Antibody Fv variants against a CARDB domain-containing protein

Target, a CARDB domain-containing protein: MSKVLFIDTKTELTLAPGATVHGWWNNASPFNAVWDAQAVPFATGSTATGFNQDTSLEVTRVWRHYTVTEVKPFPQSQTVDTKDETEIHYEVKNIGNSVAKFHVVLSAIYE

Starting Fv, with heavy (HC) and light (LC) chains each numbered sequentially: VH: QVELVQSGAEVKKPGESLKISCKGSGYTFTDYQIGWVRQAPGKGLEWMGIIQPDNSNTRYSPSFQGQVTISADKSISTAYLQWSSLKASDTAMYYCARGPQNHTLSHFDYWGQGTLVTVSS VL: DIALTQPASVSGSPGQSITISCTGTSSDPREYLPFSWYQQHPGKAPKLMIYEFSLRPSGVSNRFSGSKSGNTASLTISGLQAEDEADYYCSSEAIPPPRLVFGGGTKLTVL

Predicted structure:
């Protein structure tokens, strides 16, 4: 049976037309999950021009950066634990013609 | 108003340790990244790394990885840059700067006044 | 191997418009991430003038404008004034790994 995790980064991002922004989320667990990212526009109201009519945000890349490090639970330990860390990286492009404000929501599907 | 205030100028000898500080005020310190930028005398700007104060996650420039430690104490809205053993080539102006909100890396909107570090025999 | 190339110096007379270029040299076929511009007067901290290629922070004069064409960003200063004499740096993000890169800087002289 699959489980689902949602992570709202809650970071307000601003992106000019044609530009791309890169972001990431650290401490993403579990390791065997399928991760995805979606850009969720804010309703920003009117801009200086009074319009946010062509807000189109494309998630152009999603990728995982994964590291494993060895740590001692205490300095003199004869045993070594492992610390597994996953970062989920994403790029969002504004393919519309207005400045966009948005946040990123991540999802993980896992067992 | 947003303000970043750095600790005062330092004069050190090679091999000594040093920890300089950057205190943020006028905003929610844990919502924004703090970056460190080096400027050697008469030279350009060099990005050293950033920290996310809410979770202490750091990123270093490859040029500075293992050379310095970036840290923060969010209870006092302060970020730090630290050397365990200074070299003469560490002589530079060091700026802290407020990055974008967490989870991204793009531009610095507010800068500290700088901390001049001089390392000489 | 990411570098941002700026001219070492530019000059202009009061009232003229000048343009400072910043060209990325990445071999990555993706679009460059957004450029920012900083002004630095001697002995002072840098000040953000332009971000996201063309966006201007509150309190920055509208004499400063930014644009892009391909992997080249441009900062244009219209109505040049003596106080505009400073060093100007472009900046952009490079990945992988995520890191900021500054251009070498351009010294603007007002004649």
């Amino acid at each position: 049976m699959s489980k689902v995790l949602f992570i709202d980064t809650k970071t307000e991002l601003t992106l000019a037309p044609g530009a791309t922004v890169h972001g990431w989320w650290n401490n993403a667990s579990p390791f065997n999950a399928v991760w995805d990212a979606q850009a969720v526009p804010f309703a920003t109201g009117s801009t200086a021009t009074g319009f946010n009519q062509d807000t189109s945000l494309e998630v152009t890349r999603v990728w995982r950066h994964y590291t494993v490090t060895e740590v001692k639970p205490f300095p003199q330990s004869q045993t070594v634990d492992t610390k597994d860390e996953t970062e989920i990286h994403y790029e969002v492009k504004n393919i519309g013609n207005s400045v966009a404000k948005f946040h990123v929501v991540l999802s993980a599907i896992y067992e | 108003q947003v303000e970043l205030v750095q600790s005062g100028a330092e004069v050190k000898k090679p091999g000594e340790s040093l920890k300089i500080s950057c205190k943020g005020s006028g905003y929610t310190f844990t919502d924004y990244q703090i970056g460190w930028v080096r400027q050697a005398p008469g030279k350009g700007l060099e990005w050293m790394g950033i920290i996310q104060p809410d979770n202490s996650n750091t990123r270093y420039s490859p040029s500075f990885q293992g050379q310095v430690t970036i840290s923060a104490d969010k209870s006092i809205s302060t970020a730090y840059l630290q050397w365990s053993s200074l070299k003469a080539s560490d002589t530079a102006m060091y700026y802290c700067a407020r990055g974008p909100q967490n989870h991204t890396l793009s531009h610095f909107d507010y800068w500290g006044q700088g901390t001049l570090v001089t390392v000489s025999s | 191997d990411i570098a941002l190339t700026q001219p070492a110096s530019v000059s202009g007379s009061p009232g003229q418009s000048i343009t400072i270029s910043c060209t990325g040299t990445s071999s990555d076929p993706r679009e460059y991430l957004p450029f920012s511009w900083y002004q630095q007067h001697p002995g002072k901290a840098p000040k953000l003038m332009i971000y996201e290629f063309s966006l201007r922070p509150s309190g920055v004069s509208n004499r400063f404008s930014g644009s892009k064409s391909g992997n080249t960003a441009s900062l244009t200063i219209s109505g040049l004034q003596a106080e505009d004499e400073a060093d100007y740096y472009c900046s952009s993000e490079a990945i992988p790994p995520p890191r900021l890169v500054f251009g070498g800087g351009t010294k603007l002289t007002v004649l």

All structures and outcomes here were predicted rather than measured, and real binding may differ.

1. HC R59V, in CDR-H2, probably made a far worse binder than the starting design. The arginine had rested against target W24 and formed a salt bridge with target E87. A short, uncharged valine cannot make that bridge, which may explain the drop, although the variant could not be placed reliably on the target. Arginine stayed.

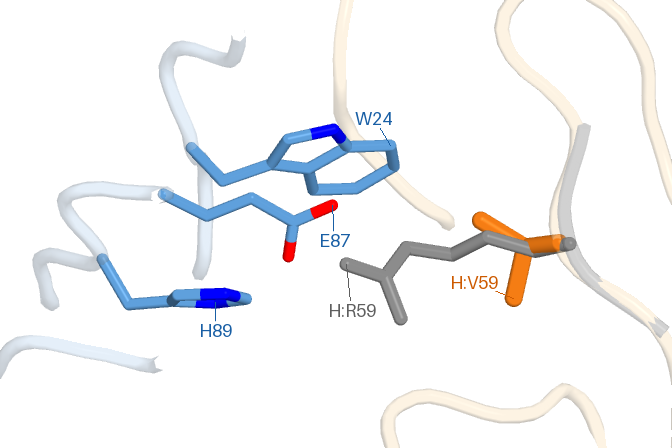
HC R59V overlaid on the earlier pose, with the old side chain gray, the new one orange, and target W24, E87 and H89 blue. Throughout, dashed lines are the polar contacts of just the one model drawn; a bond that most other predictions lack is treated as absent in the text.

2. LC L33F, in CDR-L1, seemed to leave predicted affinity where it was. Leucine had touched only target T20, while the larger ring also reached target H22 and E91. Covering more surface was apparently not enough, and the mutation was dropped.

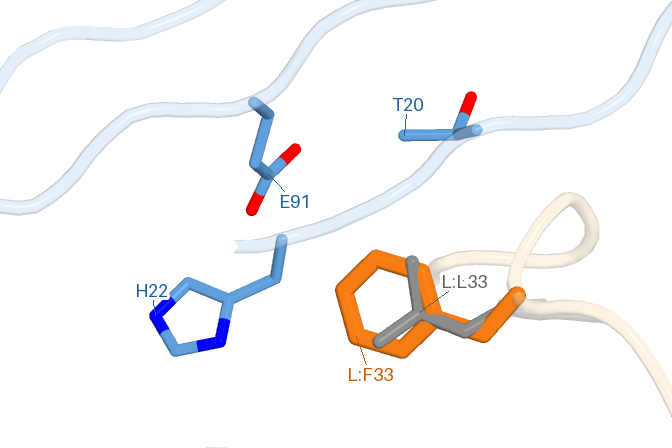
LC L33F beside target T20, H22 and E91.

3. For HC Q52G, in CDR-H2, the prediction was no real change from the best design so far. Glutamine had only grazed target W24 and N26, so there was presumably little to lose. Glycine made no lasting contact, while LC L55 picked up target T14 elsewhere. The starting design remained the reference.

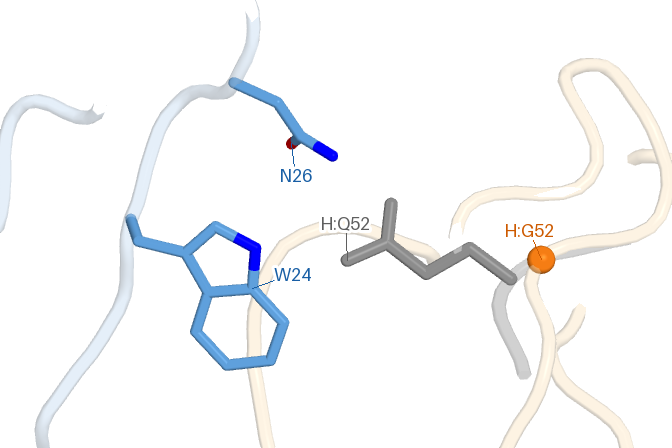
HC Q52G near target W24 and N26.

4. Carrying HC N55D and LC L33Y, the Fv was predicted to bind more strongly than the best design so far. In CDR-H2, the aspartate hydrogen-bonded to target N26, where asparagine had had no stable partner. In CDR-L1, tyrosine kept leucine's contact with target T20, spread over V21, H22 and E91, and hydrogen-bonded to E91. LC I95 lost touch with target H22. Tyrosine's hydroxyl suits a carboxylate in a way phenylalanine cannot match, but neither mutation was tested alone, so the credit could not be divided. Both were carried forward.

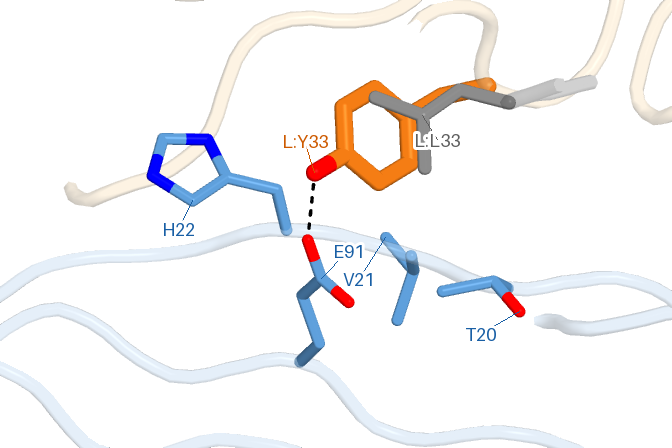
LC L33Y with target T20, V21, H22 and E91.

5. LC E52D with LC F53N, both in CDR-L2, was probably a neutral change. Glutamate had lain against target T14 and L15, whereas aspartate sat against L15 and A16 and hydrogen-bonded to the A16 backbone. Asparagine gave up most of phenylalanine's contact with target A19. A gain may have offset a loss, or neither mattered much. The pair was not kept.

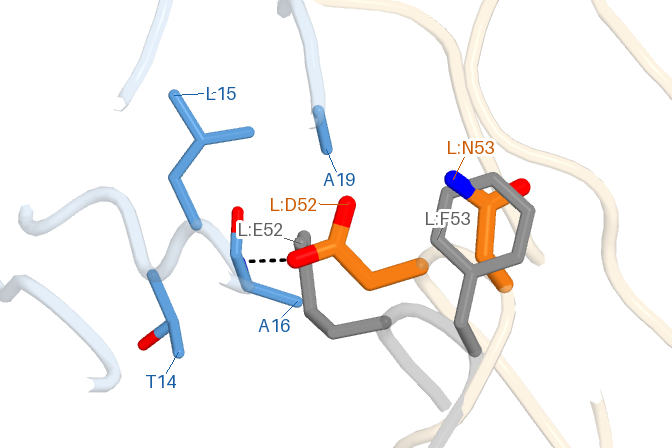
LC E52D and LC F53N alongside target T14, L15, A16 and A19.

6. HC L105W, in CDR-H3, appeared to leave predicted affinity far lower. Leucine had packed against target W24, and with tryptophan no dependable binding arrangement emerged. The bulky indole plausibly did not fit the space beside the target's own tryptophan. Leucine was retained.

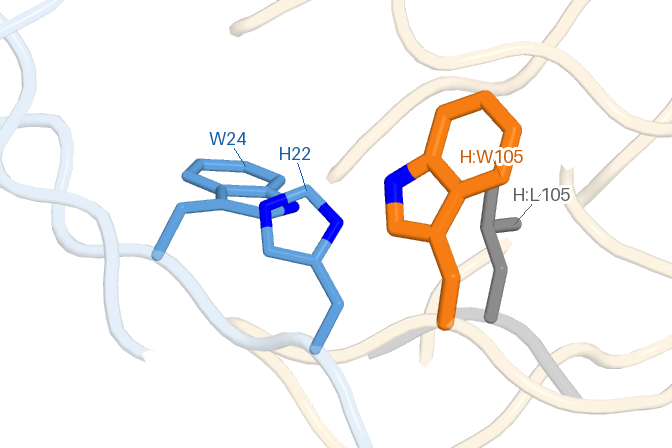
HC L105W next to target H22 and W24.

7. LC Y32D, in CDR-L1, was computed to be an improvement on the best design so far. Tyrosine had made no consistent contact. Aspartate settled against target T20, made a backbone-to-backbone hydrogen bond with it, and formed a salt bridge with target K93, which likely anchored the loop along the target strand. Elsewhere, LC R30 paired with target E91 while nearing the like-charged target R61, and LC E52 bonded to the backbone of target A16. LC Y33 came off target V21, and LC P34 off target T20. The mutation was kept.

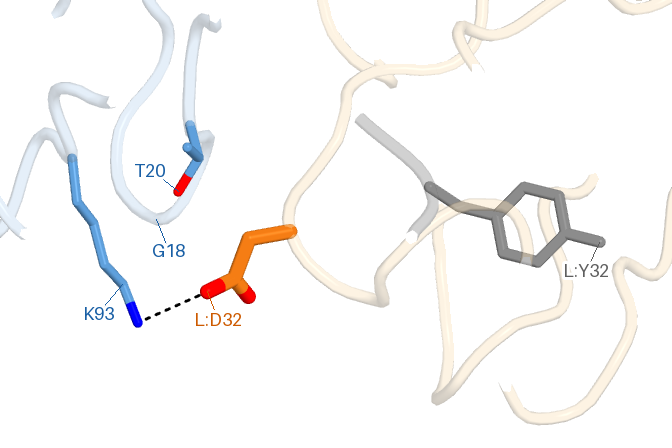
LC Y32D, with the old binder overlaid on the new pose, by target G18, T20 and K93.

8. With HC Q52I, the Fv was expected to be a stronger binder than the best design so far. The residue's own contacts did not explain this, since isoleucine, like glutamine, only brushed target W24. However, HC I50 now packed against that tryptophan and HC N57 hydrogen-bonded to it, so the branched side chain may have helped position its CDR-H2 neighbours. This mutation also went forward.

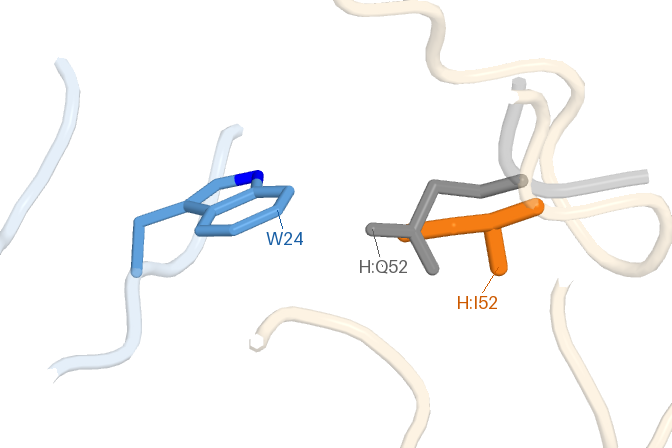
HC Q52I near target W24.

9. HC H103E in CDR-H3, together with LC E52N, probably made no difference. Glutamate preserved histidine's packing and backbone hydrogen bond with target W24, but lost target W25 and N26. The LC asparagine traded packing on target T14 and L15 for A16, and bonded to the backbone of T14 as well as A16. HC N57, HC T104 and LC D32 also shed contacts. Backbone pairing needs no particular side chain, which may explain some of the tolerance. Neither mutation was adopted.

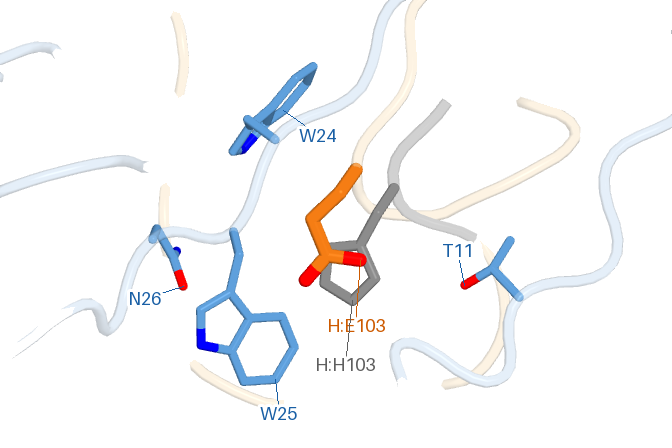
HC H103E among target T11, W24, W25 and N26.

10. HC L105H seemed to lower predicted affinity. Histidine still lay against target W24, as leucine had, but LC I95 lost target W63. Taken with the tryptophan variant, this suggested a site better suited to a medium-sized aliphatic side chain than to a polar or bulky ring. Leucine stayed again.

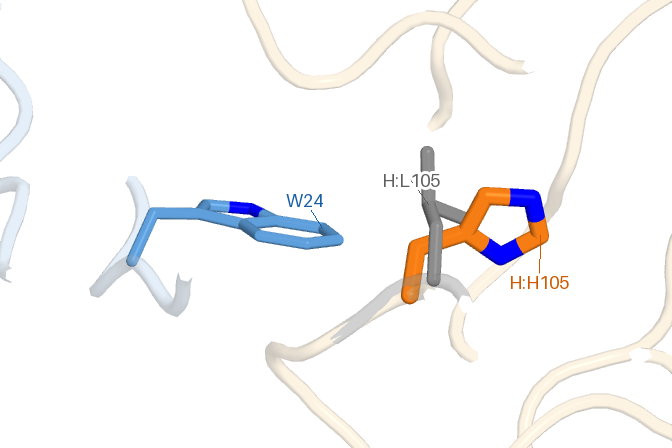
HC L105H beside target W24.

11. For HC N57D, in CDR-H2, modelled binding was level with the best design so far. The similarly shaped aspartate kept the hydrogen bond to target W24, perhaps the more useful interaction, but no longer leaned on target N26. HC T104 also lost target V21. The variant was set aside.

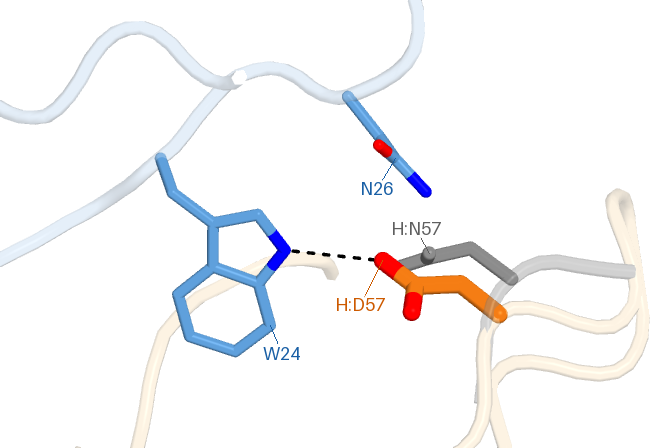
HC N57D with target W24 and N26.

12. Carrying LC Y33F and, in CDR-L3, LC P98N, the Fv was predicted to bind much like the best design so far. Phenylalanine held on to target T20 but lost H22 and E91, hydrogen bond included. Asparagine touched target H22 just as proline had. LC I95 regained target H22, while HC H103 stopped packing against target W24 and LC F53 against target A19. The tyrosine hydroxyl therefore looked dispensable, at least in this pairing. Neither mutation was kept.

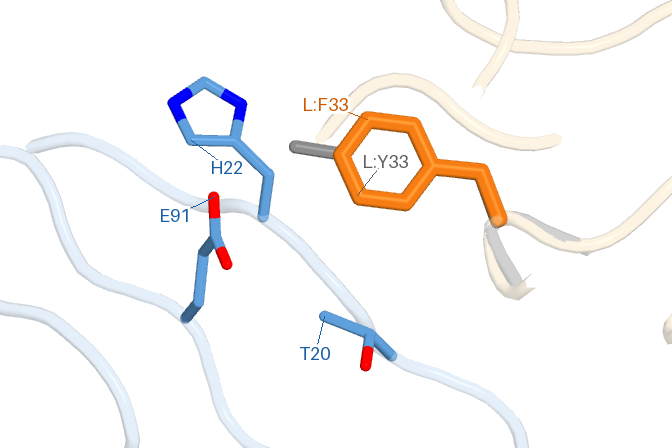
LC Y33F by target T20, H22 and E91.

13. HC Q101H plus HC T104I, both in CDR-H3, was likely neutral. Histidine retained glutamine's contact with target T11 but not L13, and isoleucine sat against target V21 as threonine had. Threonine and isoleucine are both beta-branched, so shape may have counted for more than polarity there. The best design so far stood.

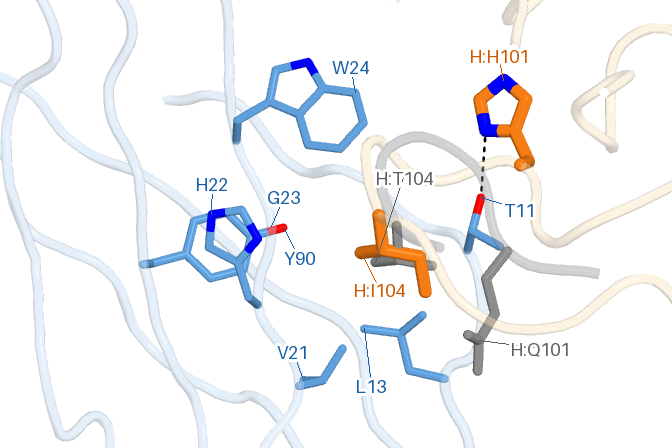
HC Q101H and HC T104I amid target residues including T11, L13 and V21.

14. LC R30W with LC Y33T appeared to leave predicted affinity far lower. Tryptophan found no steady partner, ending arginine's awkward approach to target R61 but also its salt bridge with target E91. Threonine merely grazed target T20, where tyrosine had covered T20, H22 and E91. LC D32 lost a hydrogen bond to target T20, LC P34 moved onto that residue, and LC I95 shifted from target W63 to H22. Losing CDR-L1's hold on target E91 may have been costly, though each mutation's share was unclear. Both were discarded.

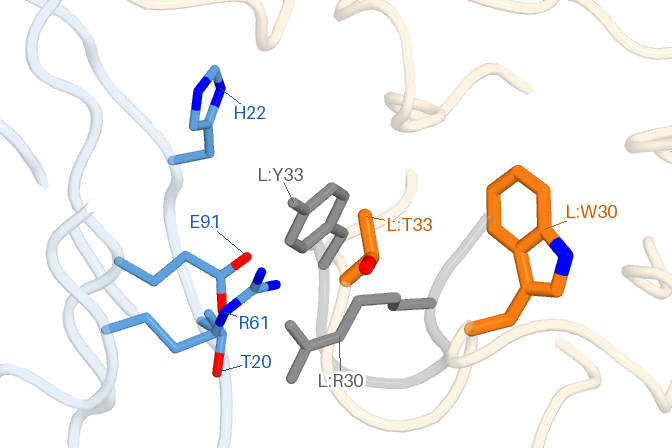
LC R30W and LC Y33T with target T20, H22, R61 and E91.

15. HC N57Y was computed to bring no real change from the best design so far. Tyrosine lay across target W24, N26 and E87, and hydrogen-bonded to E87 where asparagine had bonded to W24. HC R59 meanwhile came off target W24, so the ring may simply have exchanged one contact for another. Asparagine remained.

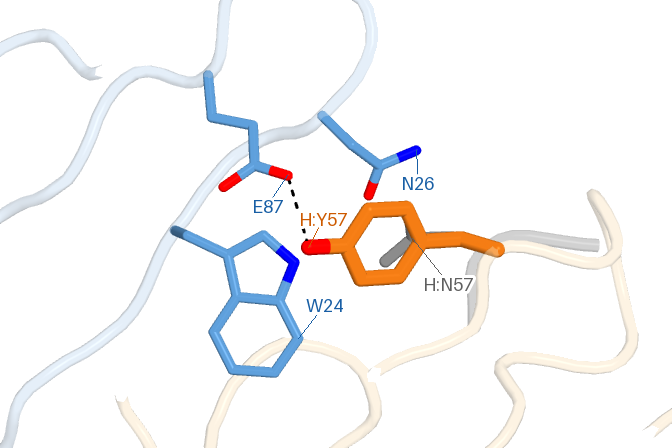
HC N57Y alongside target W24, N26 and E87.

16. With LC Y33S, the Fv was expected to be a weaker binder than the best design so far. Serine hardly reached target T20 and lost tyrosine's contacts with H22 and E91. New packing of LC R30 on target T20 and LC I95 on target H22 did not compensate. Since leucine and phenylalanine had been tolerated, lost bulk was the likelier cause than the lost hydrogen bond alone. Tyrosine was retained.

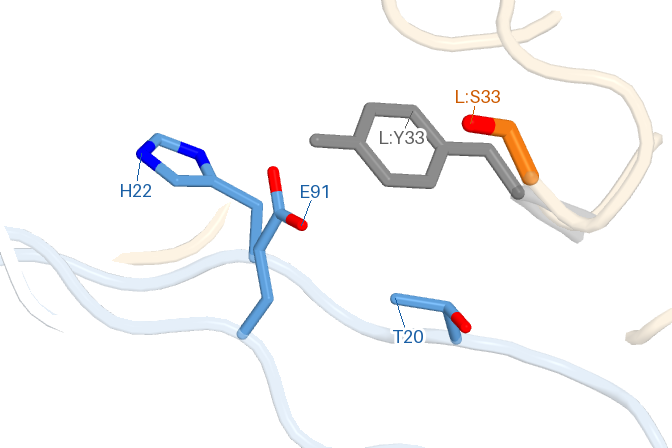
LC Y33S near target T20, H22 and E91.

17. LC E93D, in CDR-L3, probably gave a far worse binder. Glutamate had packed against target H22 and hydrogen-bonded to it, while aspartate scarcely reached it, and LC I95 also lost target W63. The charge was unchanged, so the missing methylene most likely left the carboxylate short of the histidine. The mutation was rejected.

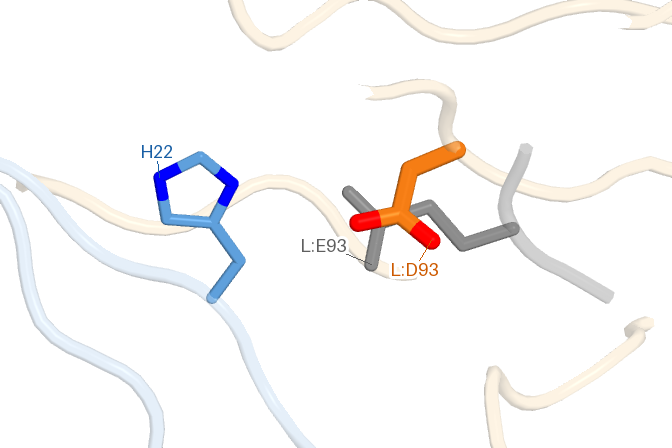
LC E93D next to target H22.

The best design overall carried HC Q52I, HC N55D, LC Y32D and LC L33Y. It was predicted to bind far better than the start, with moderate confidence in the modelled interface.

Final sequence: VH: QVELVQSGAEVKKPGESLKISCKGSGYTFTDYQIGWVRQAPGKGLEWMGIIIPDDSNTRYSPSFQGQVTISADKSISTAYLQWSSLKASDTAMYYCARGPQNHTLSHFDYWGQGTLVTVSS VL: DIALTQPASVSGSPGQSITISCTGTSSDPREDYPFSWYQQHPGKAPKLMIYEFSLRPSGVSNRFSGSKSGNTASLTISGLQAEDEADYYCSSEAIPPPRLVFGGGTKLTVL

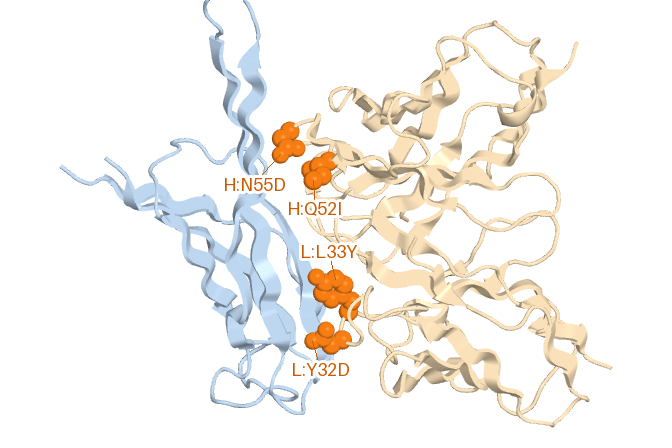
The final complex, with the target pale blue, the binder pale orange, and side chains that differ from the start as orange spheres.

The predictions favored a binder that covers the target strand from T20 to W24 and pairs with the charges beside it. Around target W24, that meant a medium-sized aliphatic residue like HC L105, with HC R59 reaching target E87. Isoleucine was preferred at HC 52, probably for an indirect reason. On the light chain, they favored aspartate at LC 32 for target T20 and K93, a large side chain such as tyrosine at LC 33, and the full reach of glutamate at LC 93 for target H22. LC R30 and HC D55 looked worth keeping, though neither was tested alone and HC D55 made no steady contact in the final model.

There was more freedom at HC 57, 101, 103 and 104 and at LC 52, 53 and 98, although most of these were changed only in pairs. The predictions argued against valine at HC 59, bulky or polar rings at HC 105, small polar residues at LC 33 and a shorter acid at LC 93.